Nanobody mutations at the interface with a DUF1285 domain-containing protein

The nanobody covers a patch of strands, loops and the end of a helix on a DUF1285 domain-containing protein from Pseudomonadota. This surface combines nonpolar side chains with exposed backbone groups and several acidic residues. All structures and binding effects here are a computer model's estimates, not measurements.

The target sequence, which may be one domain of the protein: MAIAADGTWYHEGVPIKRTELWQLFAGILRREGDSEFYLVTPVEKCRVKVVLHPLIIIDFSSSVGTDGPQLSASLNAGGCFPVSADYPLKPESRAGGAAYIELPHGLTALCSRSAWYRLVDMADEAHSIVSHGSRFFLA

The starting nanobody: QVQLVESGGGLVQAGGSLRLSCAASGSISSANFIGWYRQAPGKQRELVAAILFKSDINYADSVKGRFTLSRDNAKNTVYLQMNSLKPEDTAVYYCNVLTGGDYWGQGTQVTVSS

Here is the predicted structure of the unmutated complex.
């Protein structure tokens, strides 16, 4: 099992095109203490080769709260995560200068091309994003 | 450093209109947040309207359809057009901008009489 730089899941060199299938696998994906990725069940764990990041940010949504502007990242595997100190946005120097978010279980999600362009359009003159009371730099 | 100066507040009859202005001393076109808060006596400050991340405009439910947020980037000014005003809209209105720092104006009083 492998995850390519673009987030495509492969089984034995063949892309998994059934979205529901690889999303189910994404739900049990964990980064372990050896910094490797595994599909983890109660009875076994299977290694997954991750080329760059295991997940992809496909979109952002914004709202406002008591701490000011709030940005939420939507993932290809489903679900949303607040861009915050708990789930920080960080620059990715590989892959031509994009951003990724840190997630639970040692996972990360890299901006898709379209999500990256939207994020750059949202950034201030310092190339930063303020969300949930914290500032995150994109470069 | 950005300085914000609000204007356009005053006394108005219920059903009337006011236009608030917030003039910035520097560019605010790239700000992550540009918006208006209000605080009535004895109440917590509440969001009225905001531009988020340059383009997403949010309104409090209590003002939707009555208030319109707009901006003129060439003048570094943001506007709040307030129509169909109610006594419940009586408050001090504050401009807030997040761009490199968190900047607030001094506030402008809006009083809506019945």
């Amino acid at each position: 099992m492998a995850i390519a730089a673009d987030g495509t899941w492969y089984h034995e060199g063949v892309p998994i095109k059934r979205t529901e299938l690889w999303q189910l696998f994404a739900g049990i994906l964990r980064r372990e203490g050896d910094s490797e990725f595994y599909l983890v069940t109660p009875v076994e764990k299977c290694r997954v080769k991750v080329v760059l990041h295991p997940l992809i940010i496909i979109d952002f949504s914004s709202s406002v709260g008591t701490d000011g502007p709030q940005l939420s990242a939507s993932l290809n595997a489903g679900g949303c995560f607040p861009v915050s100190a708990d789930y920080p946005l960080k620059p990715e120097s590989r892959a031509g200068g994009a951003a990724y978010i840190e997630l639970p279980h040692g996972l990360t999600a890299l901006c898709s091309r379209s999500a990256w362009y939207r994020l750059v359009d949202m950034a201030d003159e310092a190339h930063s994003i303020v969300s949930h009371g914290s500032r995150f730099f994109l470069a | 450093q950005v300085q914000l100066v609000e204007s356009g507040g005053g006394l108005v009859q219920a059903g009337g209109s006011l236009r608030l202005s917030c003039a910035a001393s520097g560019s605010i076109s790239s700000a992550n947040f540009i918006g208006w808060y209000r605080q009535a006596p004895g109440k917590q400050r509440e969001l009225v309207a905001a531009i988020l991340f340059k383009s997403d405009i949010n309104y409090a439910d209590s003002v939707k359809g009555r208030f319109t947020l707009s901006r003129d980037n060439a003048k570094n000014t943001v506007y709040l057009q307030m129509n169909s005003l109610k006594p419940e809209d009586t408050a001090v209105y504050y401009c807030n901008v997040l761009t490199g720092g968190d900047y607030w104006g001094q506030g402008t009083q809006v009083t809506v009489s019945s």

Numbering runs sequentially along each chain and does not follow an antibody scheme. In CDR1 of the starting nanobody, S30 lies against target D124 and hydrogen bonds to the backbone of target E125, N32 bonds to the backbone of target M122 and V130, and F33 rests on target P69. In CDR2, L52 and F53 cover a largely nonpolar area around target P69, K54 bonds to the backbone of target D121 and A123, and D56 bonds to target S62. Framework L47 meets target V64, and L98 in CDR3 touches target P69. This design is the first lead, and each candidate is made from the current lead and compared with it.

1. N32M is predicted to impair binding severely. In the current lead, this CDR1 asparagine hydrogen bonds to the backbone of target M122 and V130 while lying against target I129 and V130. With methionine, the nanobody cannot be placed reliably on the target, so there are no new contacts to interpret. Methionine is longer and has no amide, and the likely cost is that target backbone groups lose their polar partner. The starting design remains the lead.

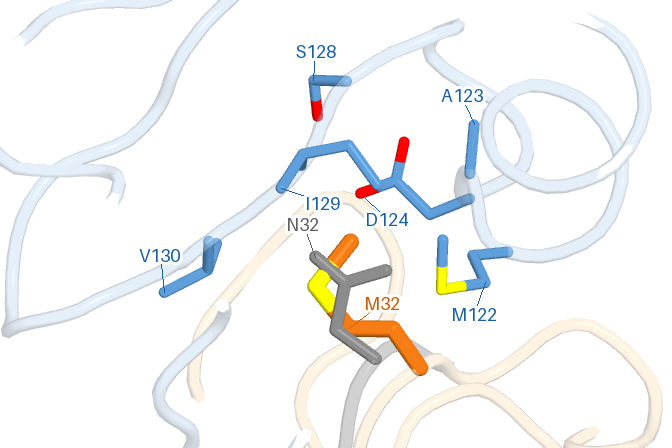
The N32M site is shown with target M122, I129 and V130, with the old side chain in gray, the new one in orange and target residues in blue. Each close-up shows one of several predicted models, with close polar atoms joined by dashes; the text follows the consensus of the predictions, so the two can differ.

2. N32Y also brings a large predicted impairment of binding. No dependable pose emerges to replace the one in which the asparagine bridges target M122 and V130. Tyrosine can form hydrogen bonds, but its hydroxyl sits at the far end of a bulky ring. Taken with the methionine result, this suggests that the site needs a short polar group at just the right distance from the target backbone. The nanobody keeps N32.

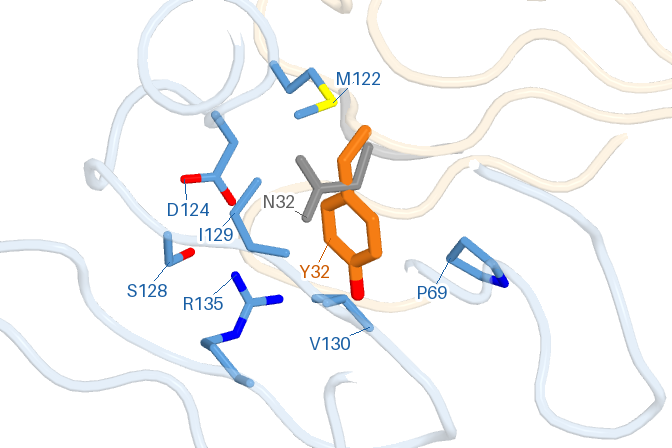
N32Y is laid onto the earlier design's pose, near target M122, D124, I129 and V130.

3. With D56T, the prediction is impaired binding. The CDR2 aspartate hydrogen bonds to target S62, whereas the threonine variant adopts a different pose in which the new side chain only grazes target I28, T41 and P42. Threonine has a hydroxyl, but it is uncharged and branches close to the backbone, so it probably cannot reproduce the way a carboxylate accepts a bond from serine. The mutation is dropped.

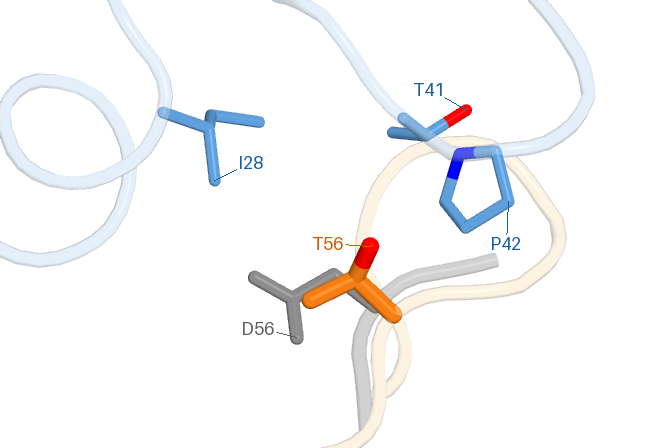
D56T is shown near target I28, T41 and P42, with the old binder laid onto the new pose.

4. F53Y is predicted to improve binding. The CDR2 phenylalanine sits among target S62, P69, L71, M122 and I129. Tyrosine retains all of these neighbours, adds contact with target Q70 and forms a hydrogen bond to the backbone of target V130. The gain plausibly comes from keeping the ring in its mostly nonpolar pocket while the added hydroxyl reaches a polar group at the edge. This candidate becomes the current lead, and Y53 is carried forward.

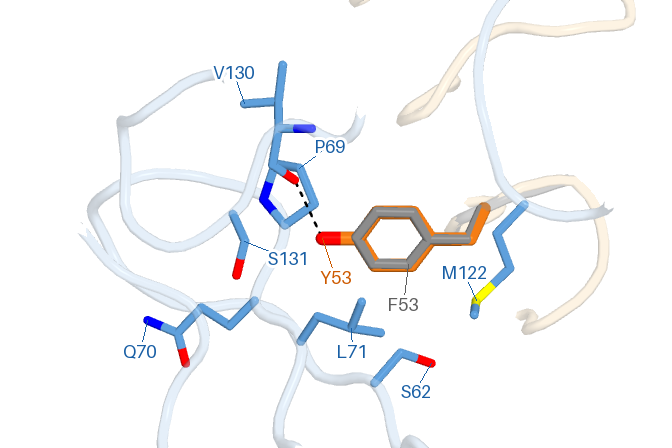
F53Y is shown among target S62, P69, Q70, L71, M122 and V130.

5. S55R leaves predicted binding essentially unchanged. The serine, also in CDR2, has no persistent contact with the target. Arginine extends far enough to approach target R118, which carries the same positive charge. That pairing offers no attraction, and its lack of an evident cost may mean that these flexible side chains can stay solvated at the rim of the interface. The current lead retains S55.

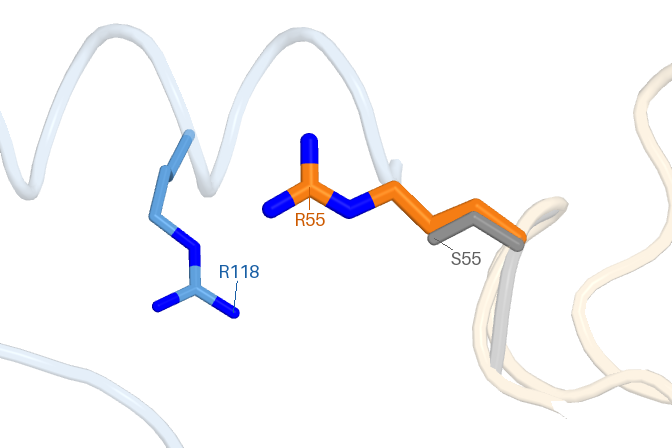
S55R is shown beside target R118.

6. Y53Q is expected to impair binding. The tyrosine fills the pocket lined by target P69, L71, M122 and I129 and bonds to the backbone of target V130. The glutamine variant is modelled in another pose, with the new residue against target F25, L39 and E44. Glutamine can donate a hydrogen bond but lacks a broad nonpolar face, which suggests that polarity alone cannot hold this position in the original pocket. Y53 stays.

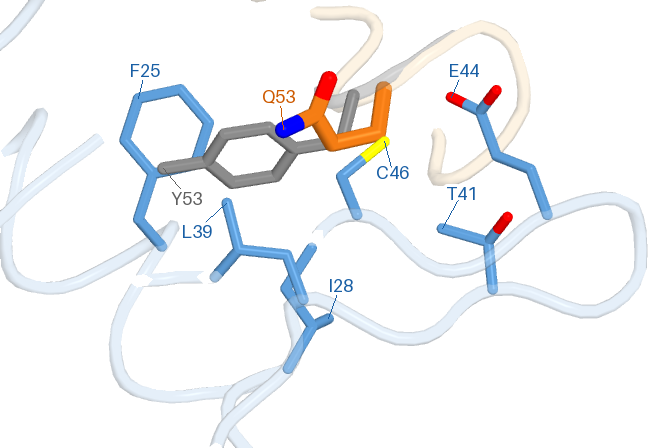
Y53Q is shown with target F25, L39 and E44, with the old binder superimposed on the new pose.

7. For N58D, the model predicts impaired binding. This CDR2 asparagine rests against target V64, and the aspartate makes only marginal contact with it. Nanobody L52 gains a contact with target P69, but the candidate still falls behind. Because asparagine and aspartate are nearly the same size, charge is the likely explanation: a carboxylate is costly to strip of water beside a valine that offers it no polar partner. The current lead keeps N58.

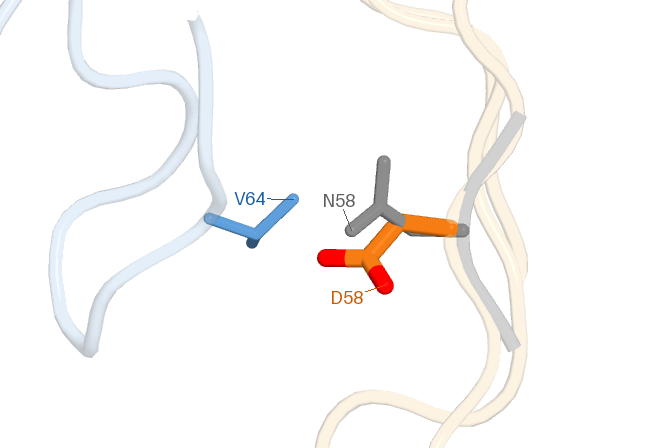
N58D is shown next to target V64.

8. D56G is predicted to impair binding greatly. Glycine removes the side chain that hydrogen bonds to target S62, and the resulting complex is too uncertain to describe. Loss of that bond would fit the earlier threonine result. Glycine may also loosen the CDR2 loop that presents nanobody Y53 and K54, although this candidate cannot separate the two effects. It is set aside.

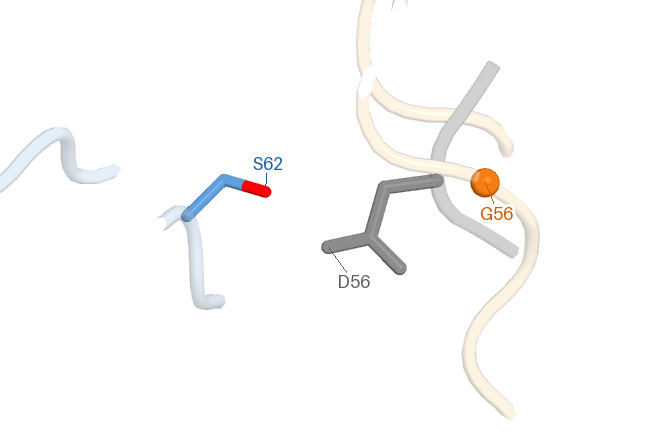
D56G is laid onto the earlier design's pose, beside target S62.

9. A large predicted impairment of binding follows from F33N. In the current lead, this CDR1 phenylalanine spreads across target V64 and P69, while the asparagine variant has no trustworthy placement. Aromatic rings pack well against proline and valine, and a small polar amide is a poor substitute on such a surface. The ring therefore appears to provide important nonpolar cover, and F33 is retained.

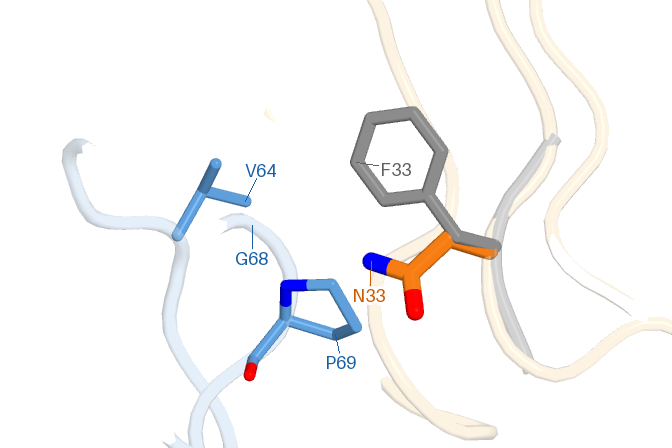
F33N is placed on the earlier design's pose, with target V64, G68 and P69.

10. Y53R sharply impairs predicted binding. The pose shifts, and in place of the tyrosine's pocket contacts the arginine lies against target L39, T41, E44 and C46, forming a salt bridge with that glutamate. CDR1 suffers as well: nanobody S30 loses its contacts with target D124 and E125, and N32 loses its bond to the backbone of target V130. A long, charged side chain probably fits the original nonpolar pocket badly, and the salt bridge it finds elsewhere does not compensate. The current lead is unchanged.

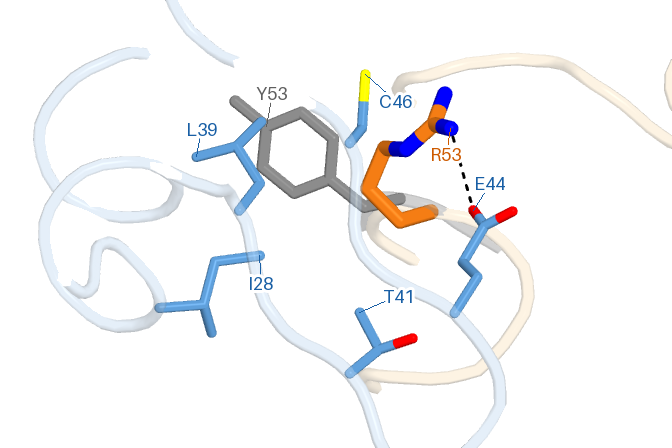
Y53R is shown with target L39, T41, E44 and C46, with the old binder laid onto the new pose.

11. T99K makes no appreciable difference to predicted binding. The CDR3 threonine only brushes target E125, whereas lysine forms a salt bridge with it. At the same time, nanobody S30 loses its hydrogen bond to the backbone of that same target residue. The gain and the loss may cancel, or the salt bridge may simply be worth little on a loop exposed to water. The mutation is not carried forward.

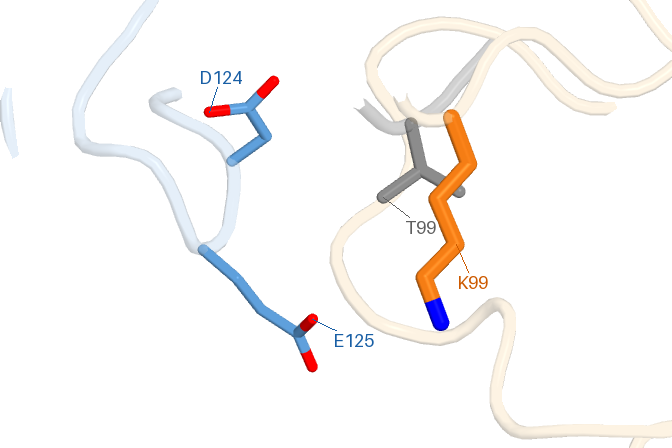
T99K is shown with target D124 and E125.

12. With S30R, predicted binding stays about level. Both side chains at this CDR1 position lie against target D124 and E125, but the hydrogen bond moves from the backbone of target E125 to that of target A123. Elsewhere, nanobody L52 gains contact with target P69 and T99 bonds to target E125, while F33 loses contact with target V64. Arginine makes no salt bridge despite its acidic neighbours, and the result looks like an exchange of contacts of similar value. The current lead keeps S30.

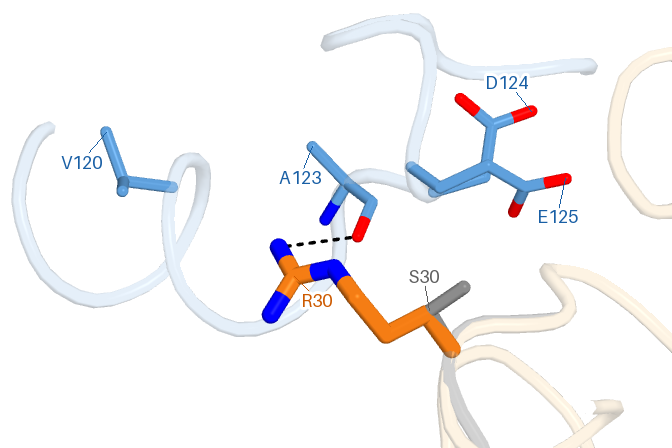
S30R is shown alongside target V120, A123, D124 and E125.

13. D56Y is computed to impair binding heavily. The aspartate's bond to target S62 is gone, and in a shifted pose the tyrosine settles against target I28 and T41. Nanobody L52 also loses contact with target S62, and Y53 with target Q70. As with threonine and glycine, removing the carboxylate seems to unsettle CDR2, and here the bulk of the ring may add to the disturbance. The candidate is discarded.

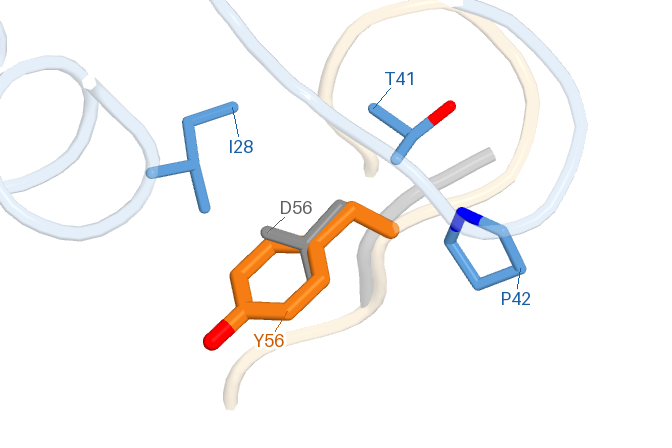
D56Y is shown near target I28, T41 and P42, with the old binder superimposed on the new pose.

14. Y53T is predicted to impair binding by a wide margin. The model finds no convincing arrangement for this variant. Threonine keeps a hydroxyl, but it is presumably too short either to fill the space between target P69, L71, M122 and I129 or to reach the backbone of target V130 as tyrosine does. Glutamine, arginine and threonine all lack the aromatic ring that phenylalanine and tyrosine share, which points to the ring as the basic requirement. Y53 remains in the current lead.

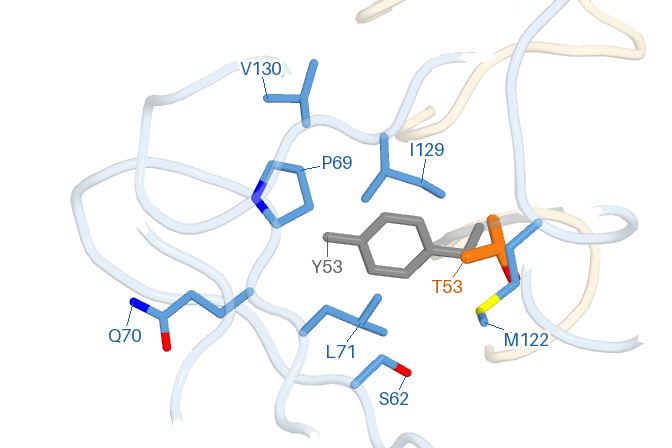
Y53T is laid onto the earlier design's pose, among target P69, L71, M122, I129 and V130.

15. D56E is predicted to be roughly neutral for binding. Glutamate hydrogen bonds to target S62 just as aspartate does, so the site seems able to absorb an extra methylene. Among the replacements at this position, it alone keeps the carboxylate, and it alone holds level with the current lead. This supports the view that the acidic group and its bond matter more than exact length. With no gain from the mutation, D56 stays.

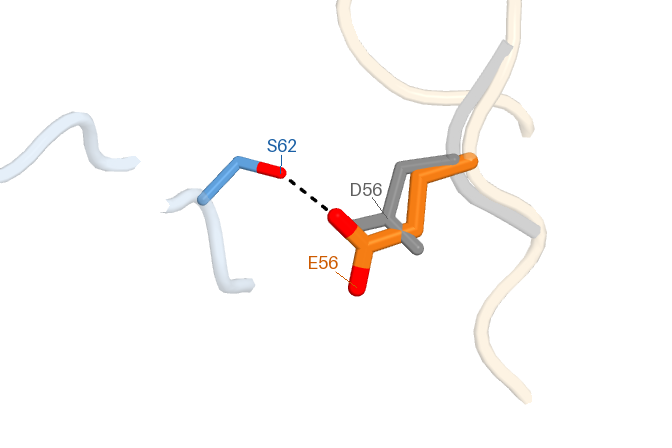
D56E is shown beside target S62.

16. L98I is expected to improve binding. Leucine and isoleucine at this CDR3 position both contact target P69 and V130, so the side chain's own partners do not explain the result. The difference appears nearby, where the backbone of nanobody G100 gains a hydrogen bond to target R135. Isoleucine branches closer to the main chain and may favor a loop shape that presents this backbone group while preserving the nonpolar packing. The candidate becomes the current lead.

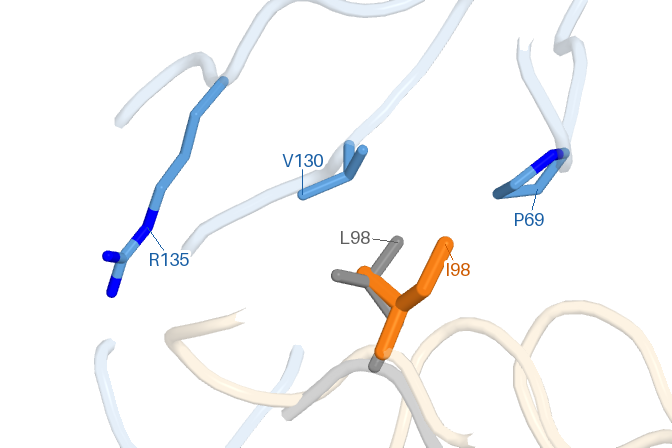
L98I is shown with target P69, V130 and R135.

The best design overall is F53Y/L98I. It is predicted to bind far better than the starting nanobody, and its interface is modelled with confidence.

Its sequence: QVQLVESGGGLVQAGGSLRLSCAASGSISSANFIGWYRQAPGKQRELVAAILYKSDINYADSVKGRFTLSRDNAKNTVYLQMNSLKPEDTAVYYCNVITGGDYWGQGTQVTVSS

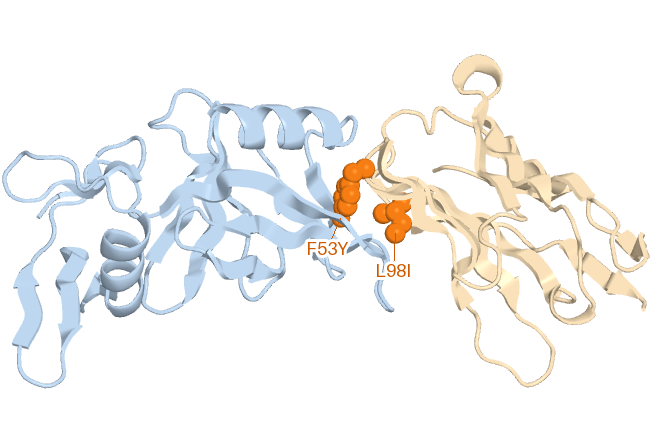
The whole final complex is shown with the target in pale blue, the nanobody in pale orange and the F53Y/L98I side chains as orange spheres.

On this target, the predictions favor a binder that covers the nonpolar patch formed by target V64, P69, L71, M122, I129 and V130 and hydrogen bonds to the backbone beside it. Nanobody position 53 is best served by an aromatic ring, with tyrosine preferred, apparently because it also reaches the backbone of target V130. The other main supports on the nanobody are a compact amide at 32 for the target backbone, a phenylalanine at 33 over target V64 and P69, and a carboxylate at 56, either aspartate or glutamate, for target S62. Isoleucine is favored over leucine at nanobody position 98, where it comes with a bond from the CDR3 backbone to target R135. Nanobody L47, L52 and K54 also sit in the interface, but their tolerance for mutation is untested.

The predictions argue against bulky residues at nanobody position 32, losing the ring at 33 or 53, removing the acid at 56, and placing a negative charge at 58 beside target V64. Positive charges at nanobody positions 30, 55 and 99 are tolerated but bring no predicted benefit, even when a salt bridge forms. The favored mutations are conservative ones that preserve the nonpolar fit and add a hydrogen bond involving the backbone of either partner.